# Fitting an antibody to a sugar ABC transporter permease

How do you grip a surface where hydrophobic side chains sit right beside charged ones? Burying the former is favorable, but covering a charge without offering it a partner carries a cost. That is the problem at this mostly helical site on a sugar ABC transporter permease from Cyanophyceae.

Here is the target, which may be one domain of the protein: MTQQANFEITIAIQDADLDNDELQEETQNLREQLEESEIVESADLVAVNQAPVGSKAFGGFILGLLNAKVNPVNIKKLMGFLGDRLGNKQIELTLNTPDGREINLKASSREEFEFAFQKAQEWAKSNSTIEEKTNTDG

And here is our starting antibody Fv: VH: DVKLQESGGGSVKLGGSLKLSCVVSGFSFKSSDMSWVRQTPEKRLELVAVISYSGGYTYYPDNVKGRFTISRDNAENTLYLQMSSLKSEDTALYYCARSGWFDPIFDYWGQGTSVTVSS VL: DIQLTQSPASLAVSLGQRATISCRASQSVDAFGVSDLHWYQHKPGQPPKLLIKYASTLVSGVPARFSGSGSGTDFTLNIHPVEEEDTATYYCQHSLSKPVTFGGGTKLEIK

In silico complex, binder last:
Amino acid sequence: MTQQANFEITIAIQDADLDNDELQEETQNLREQLEESEIVESADLVAVNQAPVGSKAFGGFILGLLNAKVNPVNIKKLMGFLGDRLGNKQIELTLNTPDGREINLKASSREEFEFAFQKAQEWAKSNSTIEEKTNTDG
Amino acid sequence: DVKLQESGGGSVKLGGSLKLSCVVSGFSFKSSDMSWVRQTPEKRLELVAVISYSGGYTYYPDNVKGRFTISRDNAENTLYLQMSSLKSEDTALYYCARSGWFDPIFDYWGQGTSVTVSS
Amino acid sequence: DIQLTQSPASLAVSLGQRATISCRASQSVDAFGVSDLHWYQHKPGQPPKLLIKYASTLVSGVPARFSGSGSGTDFTLNIHPVEEEDTATYYCQHSLSKPVTFGGGTKLEIK
């Protein structure tokens, strides 16, 4: 269980009710809470020189963006933690599996986030148990 | 100290209705997803309902869907289960439990409240 | 729905010996490289108690004589050495997808 390679998760947060200062402060608070928890192996702001084209920057870092490494055993805990912390913020997650696969989740409420993650779990299950698909996709 | 205390169980006729309550203390109720789980007379454990922390999402297995309604009052730290159109197979000990929406593992349970459905 | 089948339905074990309880799932309960299979102890007159989560992770406060193993579809709970207080019914439960389901239970008695 603990021998599985970590997922890399990019967490992008937007909040129409916050200005850039407030949003980046909330993002830094989230990073610190993740670092204090045992949920992630690491959580970091993403420097501007590593940014995709068109990203907004604040203080040398991409606005509202965290990169986390998480042991697979803690992925569901991380999703609950994010749901608890992010309220009505718009969230985009990119999950990178150790074998190089990628899935993107978008949500603008905790409830949408929970539903989107259920879909990602079904995606991960399908890739783990290929014989199950041949029974239903006919 | 974590405490979940169920109430509202009793005897009820076929087709009747009953409302269960569960008062919670010792953890942040308003931040926790919650469930009802029941134990049948045959000692089987079955999920009855799940509710997200805000009450915005609910889930029901097919055998109770449309007949049972889970709800919560976060100001009163209370979880509810409204049961209607009761059948004999609904006879069980009903537990209030803390669980995750994403990962329903039941780490805190109440003592349970008994529901008997009779003709 | 995923069905969990426990065996045996009951067993009697002498004090100090090993009790072994099996749980088999109708399909894999693995996702993200993690087995979403958990074990509970249920003593009459008490609520169920979570013992082991994710197949093998012992919950804080549970004695080290409890252990779990397995992956995919086949899982085992071991109790060694068995003590008098272990008289209970034990349930496995998966949390891979809703509805989460429980095994039928295994009643353990101490001789």

Numbering runs sequentially along each chain, and antibody residues are marked VH or VL. Every structure and outcome here is computed rather than measured, so real binding may differ.

## 1. VH D103P

The predicted effect of VH D103P on binding, judged against the starting design, is a reduction. This CDR-H3 aspartate lies against target K76 and forms a salt bridge with it. The variant cannot be placed reliably on the target. Proline removes the charge and restricts the backbone, and either could be responsible.

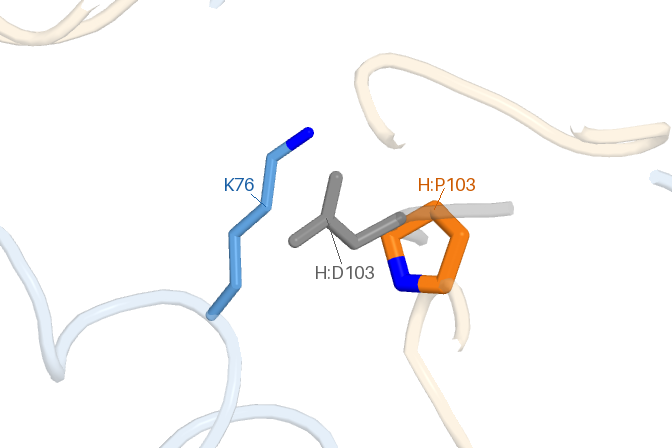
VH D103P beside target K76, with the old side chain gray, the new one orange and the target blue. These views use one predicted model apiece and draw its polar contacts as dashes; some don't hold up in repeat predictions, and the text doesn't count them.

## 2. VL D36E

The modelled outcome for VL D36E, again compared with the start, is a wash. This CDR-L1 aspartate also pairs with target K76. Glutamate keeps the charge on a longer arm, but the pose is uncertain, so we cannot say whether the bridge survives. We keep aspartate.

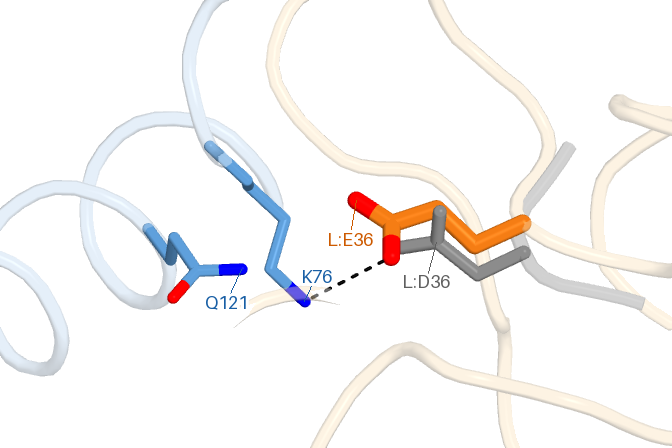
VL D36E with target K76 and Q121.

## 3. VH F102I

For VH F102I, predicted affinity declines from the start. This CDR-H3 phenylalanine lies between two helical stretches of the target, touching M79 and G80 on one and F113, E114 and F117 on the other. Isoleucine yields no dependable pose. It is hydrophobic too, but probably lacks the breadth to span that surface.

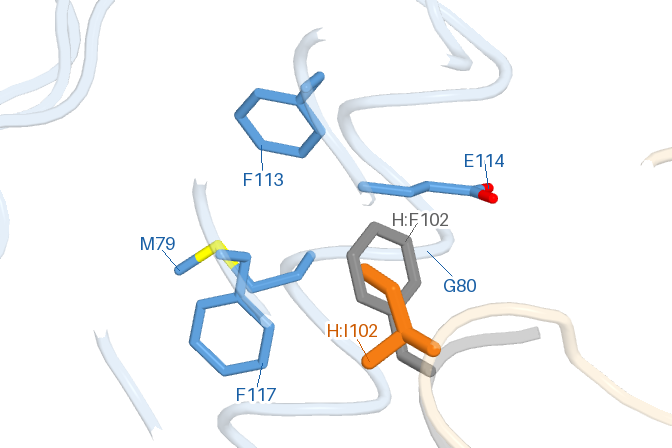
VH F102I with target M79, G80, F113, E114 and F117.

## 4. VH S52R

For VH S52R, the computed result is weaker binding than the start. The serine, in CDR-H2, has no consistent target contact at this stage, and the variant's placement is unclear. Contacts therefore leave this loss unexplained, though arginine may simply be too large here.

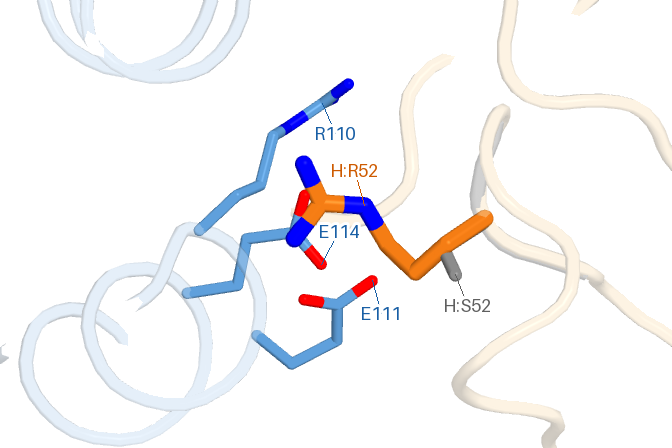
VH S52R laid onto the earlier design's pose, with target R110, E111 and E114.

## 5. VH F102K and VL Q27R

The expected effect of VH F102K with VL Q27R, judged against the start, is a reduction in binding. One mutation puts a charge where the ring meets target M79, F113 and F117. The other replaces a CDR-L1 glutamine that hydrogen-bonds to target K125 with a residue that could repel it. No trustworthy pose emerges, and we cannot divide the blame.

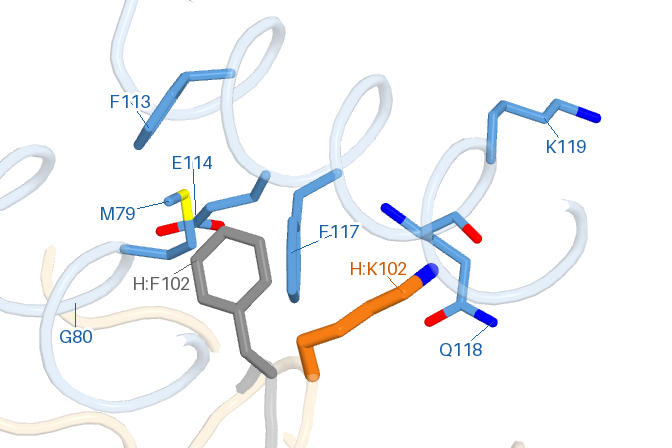
VH F102K laid onto the earlier design's pose, with target residues including M79, F113, E114 and F117.

## 6. VL F32I

The predicted outcome for VL F32I, compared with the start, is a loss. This CDR-L1 phenylalanine nestles among target F7, I75, F117, A120, Q121 and A124, a largely hydrophobic pocket. The isoleucine variant has no well-defined placement, but a smaller, branched side chain plausibly leaves that pocket underfilled.

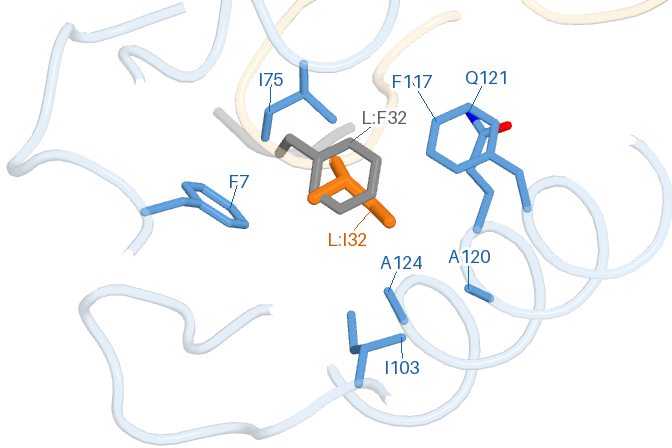
VL F32I with target residues including F7, I75, F117 and A124.

## 7. VH W101R

With VH W101R, modelled affinity falls below that of the start. The tryptophan, in CDR-H3, only grazes target E114. You might imagine arginine pairing with that glutamate, but no reliable pose supports the idea, and the contacts do not explain the decline.

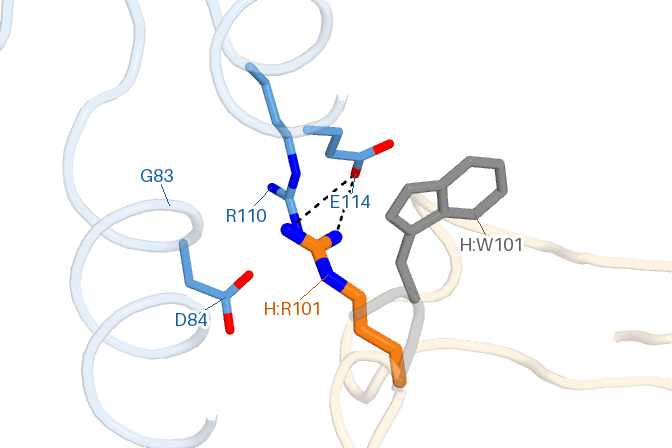
VH W101R with target G83, D84, R110 and E114.

## 8. VH S52Y and VL F32I

For VH S52Y with VL F32I, computed binding is weaker than the start. A large ring replaces a serine with no steady partner, while the pocket around target F7 and I75 again loses its phenylalanine. The new contacts are uncertain. Since VL F32I is unfavorable alone, we learn only that the tyrosine does not rescue it.

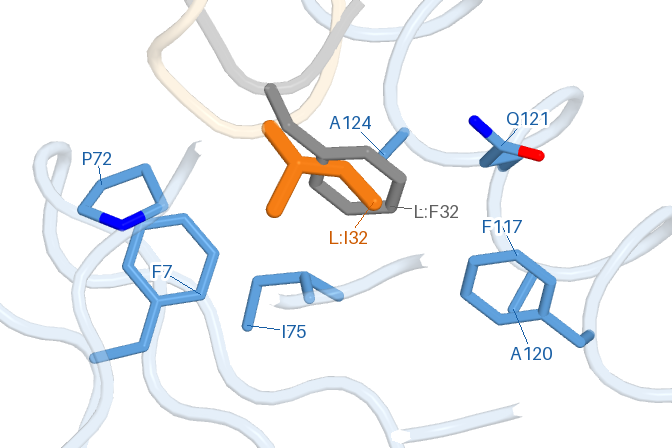
VL F32I in the double variant, with target residues including F7, P72, I75 and F117.

## 9. VH W101Y

The predicted effect of VH W101Y on binding, judged against the start, is a large improvement. Where tryptophan only brushes target E114, tyrosine rests against it and forms a hydrogen bond. CDR-H2 gains contacts too: VH S54 hydrogen-bonds to target D84, and VH Y57 meets target G83.

Why tyrosine, when arginine also donates hydrogen bonds? Probably a compact, rigid ring with a hydroxyl at its tip fits here in a way that neither the bulky indole nor a flexible cation does. We carry this mutation forward.

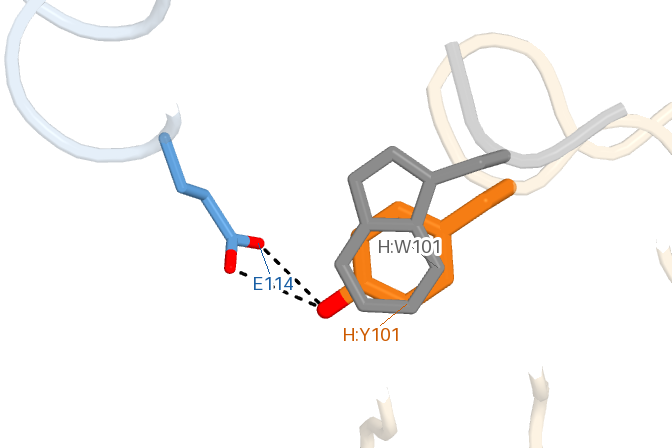
VH W101Y at target E114, with the old binder laid onto the new pose.

## 10. VL F32W

The modelled outcome for VL F32W, compared with the best design so far, is a gain. Tryptophan keeps the contacts with target F7, I75, L95, A120, Q121 and A124, trades F117 for W123, and adds a hydrogen bond to Q121. Next door, VL A31 settles against target K125. Together with the isoleucine result, this suggests a pocket that rewards a broad aromatic face and can use the indole NH. The tryptophan stays.

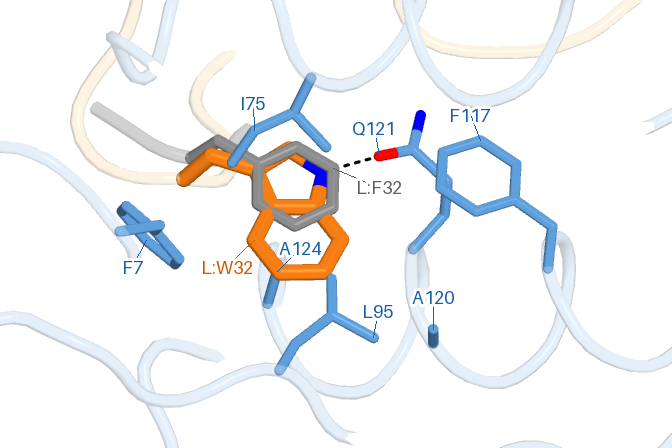
VL F32W with target residues including F7, I75, L95 and Q121.

## 11. VH Y57K

For VH Y57K, predicted affinity declines sharply from the best design so far. This CDR-H2 tyrosine covers target G83, D84, R110 and E114 and hydrogen-bonds to the R110 backbone. Lysine still touches G83 and R110, now bonding to the G83 backbone, but engages neither acid. VH S54 also loses its backbone hydrogen bond to target D84. The ring's shape seems to matter more than an opposite charge, and we keep tyrosine.

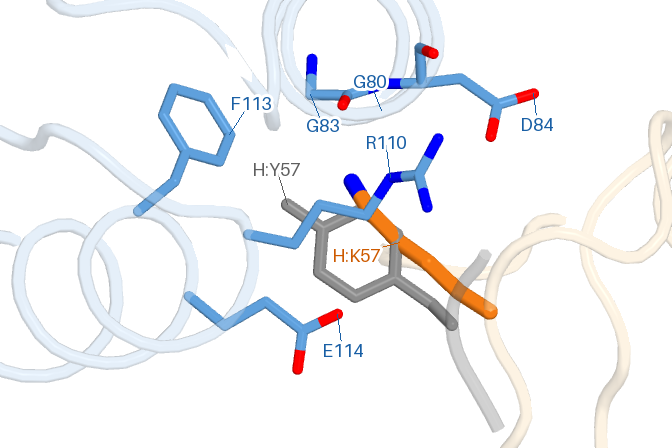
VH Y57K with target residues including G83, D84, R110 and E114.

## 12. VH D103Y and VL Y54L

For VH D103Y with VL Y54L, computed binding is far weaker than for the best design so far. VH Y103 still touches target K76, but the salt bridge is gone. In CDR-L2, leucine stays against target V73 but lacks tyrosine's hydrogen bond to its backbone. The pose shifts, and VH S54 loses its bonds to target D84, while CDR-L1 picks up contacts with target Q121 and K125. The lost salt bridge is a plausible cause, although neither mutation is tested alone. We keep neither.

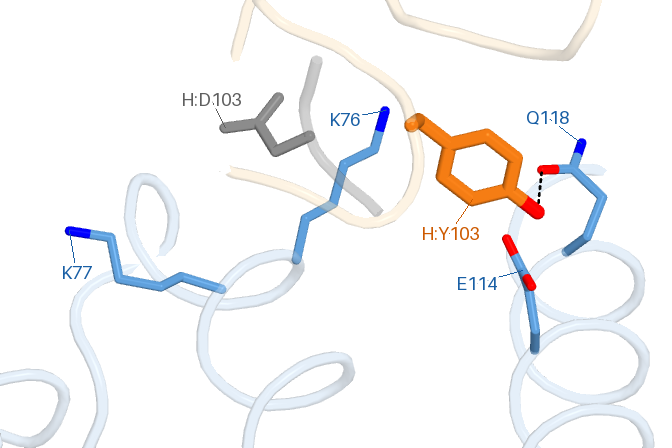
VH D103Y with target K76, K77, E114 and Q118.

## 13. VH Y53G and VL Y54N

The expected effect of VH Y53G with VL Y54N, judged against the best design so far, is an improvement in binding. VH Y53 leans on target D84 and R85, whereas glycine offers D84 a backbone hydrogen bond, and neighboring VH S54 gains a bond to target R110. Removing the ring may let the loop settle closer.

On VL, asparagine keeps the contact with target V73 but loses the bond to its backbone. VL Q27 also lets go of target K125, and VH D33 comes near the like charge of target D84. We carry both mutations forward, unable to credit either alone.

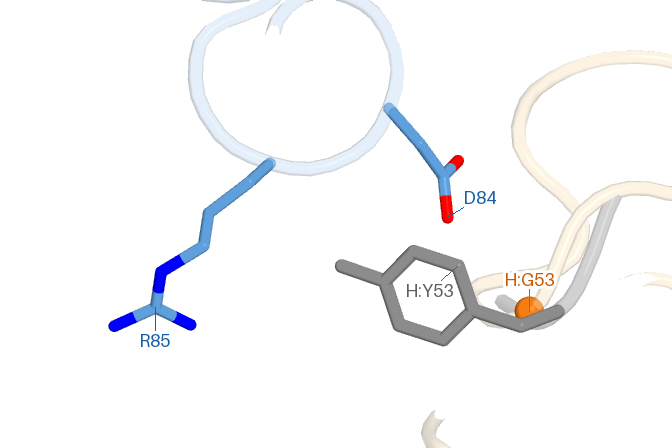
VH Y53G with target D84 and R85.

## 14. VH S54W and VH G56W

The predicted outcome for VH S54W with VH G56W, compared with the best design so far, is a loss. VH W54 keeps the backbone bond to target D84 and lies against D84 and R85, but serine's side-chain bonds to D84 and R110 disappear. VH W56 rests on target R110, which glycine scarcely reaches. The added surface apparently fails to repay the lost polar bonds, so both mutations are dropped.

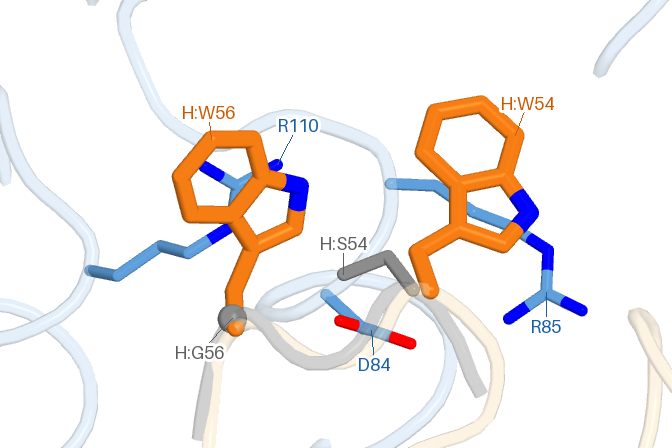
VH S54W and VH G56W with target D84, R85 and R110.

## 15. VL D30Q

With VL D30Q, modelled affinity shows no real departure from the best design so far. This CDR-L1 aspartate skims target A124, K125 and S128. Glutamine touches S128 and hydrogen-bonds to its backbone, but a bond to that loop may be worth little more than one to water. We keep aspartate.

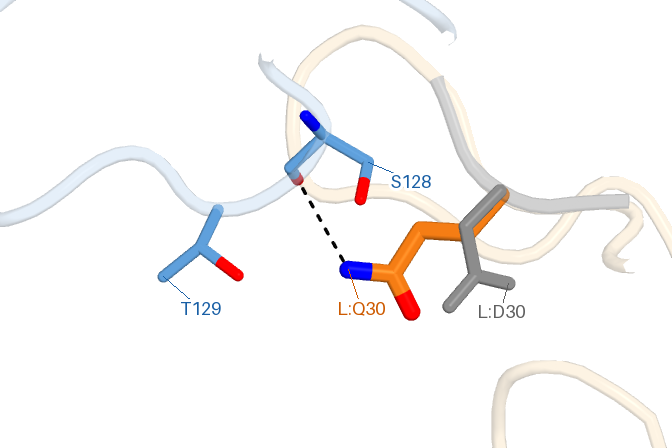
VL D30Q with target S128 and T129.

## What this target wants

The best design overall is variant 13, carrying VH Y53G, VH W101Y, VL F32W and VL Y54N. It is predicted to bind far better than the start, with a confidently modelled interface.

Here is its sequence: VH: DVKLQESGGGSVKLGGSLKLSCVVSGFSFKSSDMSWVRQTPEKRLELVAVISGSGGYTYYPDNVKGRFTISRDNAENTLYLQMSSLKSEDTALYYCARSGYFDPIFDYWGQGTSVTVSS VL: DIQLTQSPASLAVSLGQRATISCRASQSVDAWGVSDLHWYQHKPGQPPKLLIKNASTLVSGVPARFSGSGSGTDFTLNIHPVEEEDTATYYCQHSLSKPVTFGGGTKLEIK

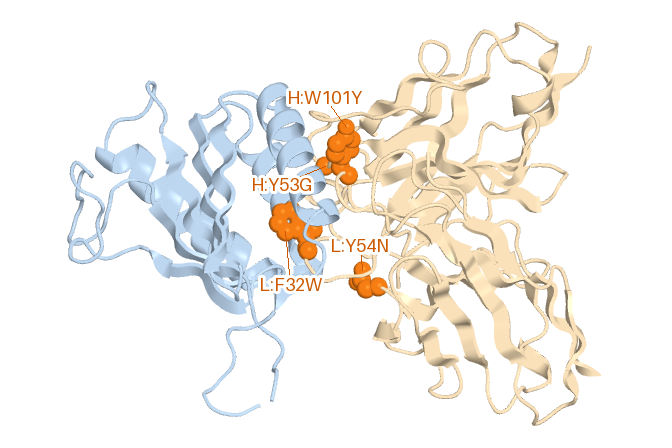
The final complex, with the target pale blue, the binder pale orange and side chains that differ from the start as orange spheres.

The predictions favor aromatic rings matched to their surroundings: tryptophan at VL 32 in the pocket by target F7 and I75, phenylalanine at VH 102 across target M79, F113 and F117, and tyrosines at VH 101 and VH 57, bonding to target E114 and the R110 backbone respectively.

Around those rings, they favor acids at VH 103 and VL 36 facing target K76, and small residues at VH 52 to 54, where serine, glycine and serine all end up hydrogen-bonded to target D84. VL 30 tolerates glutamine, and VL 54 accepts asparagine, at least alongside VH Y53G.

They argue against replacing the key rings with isoleucine or positive charges, giving up the acid at VH 103, or crowding the small CDR-H2 positions with bulky side chains.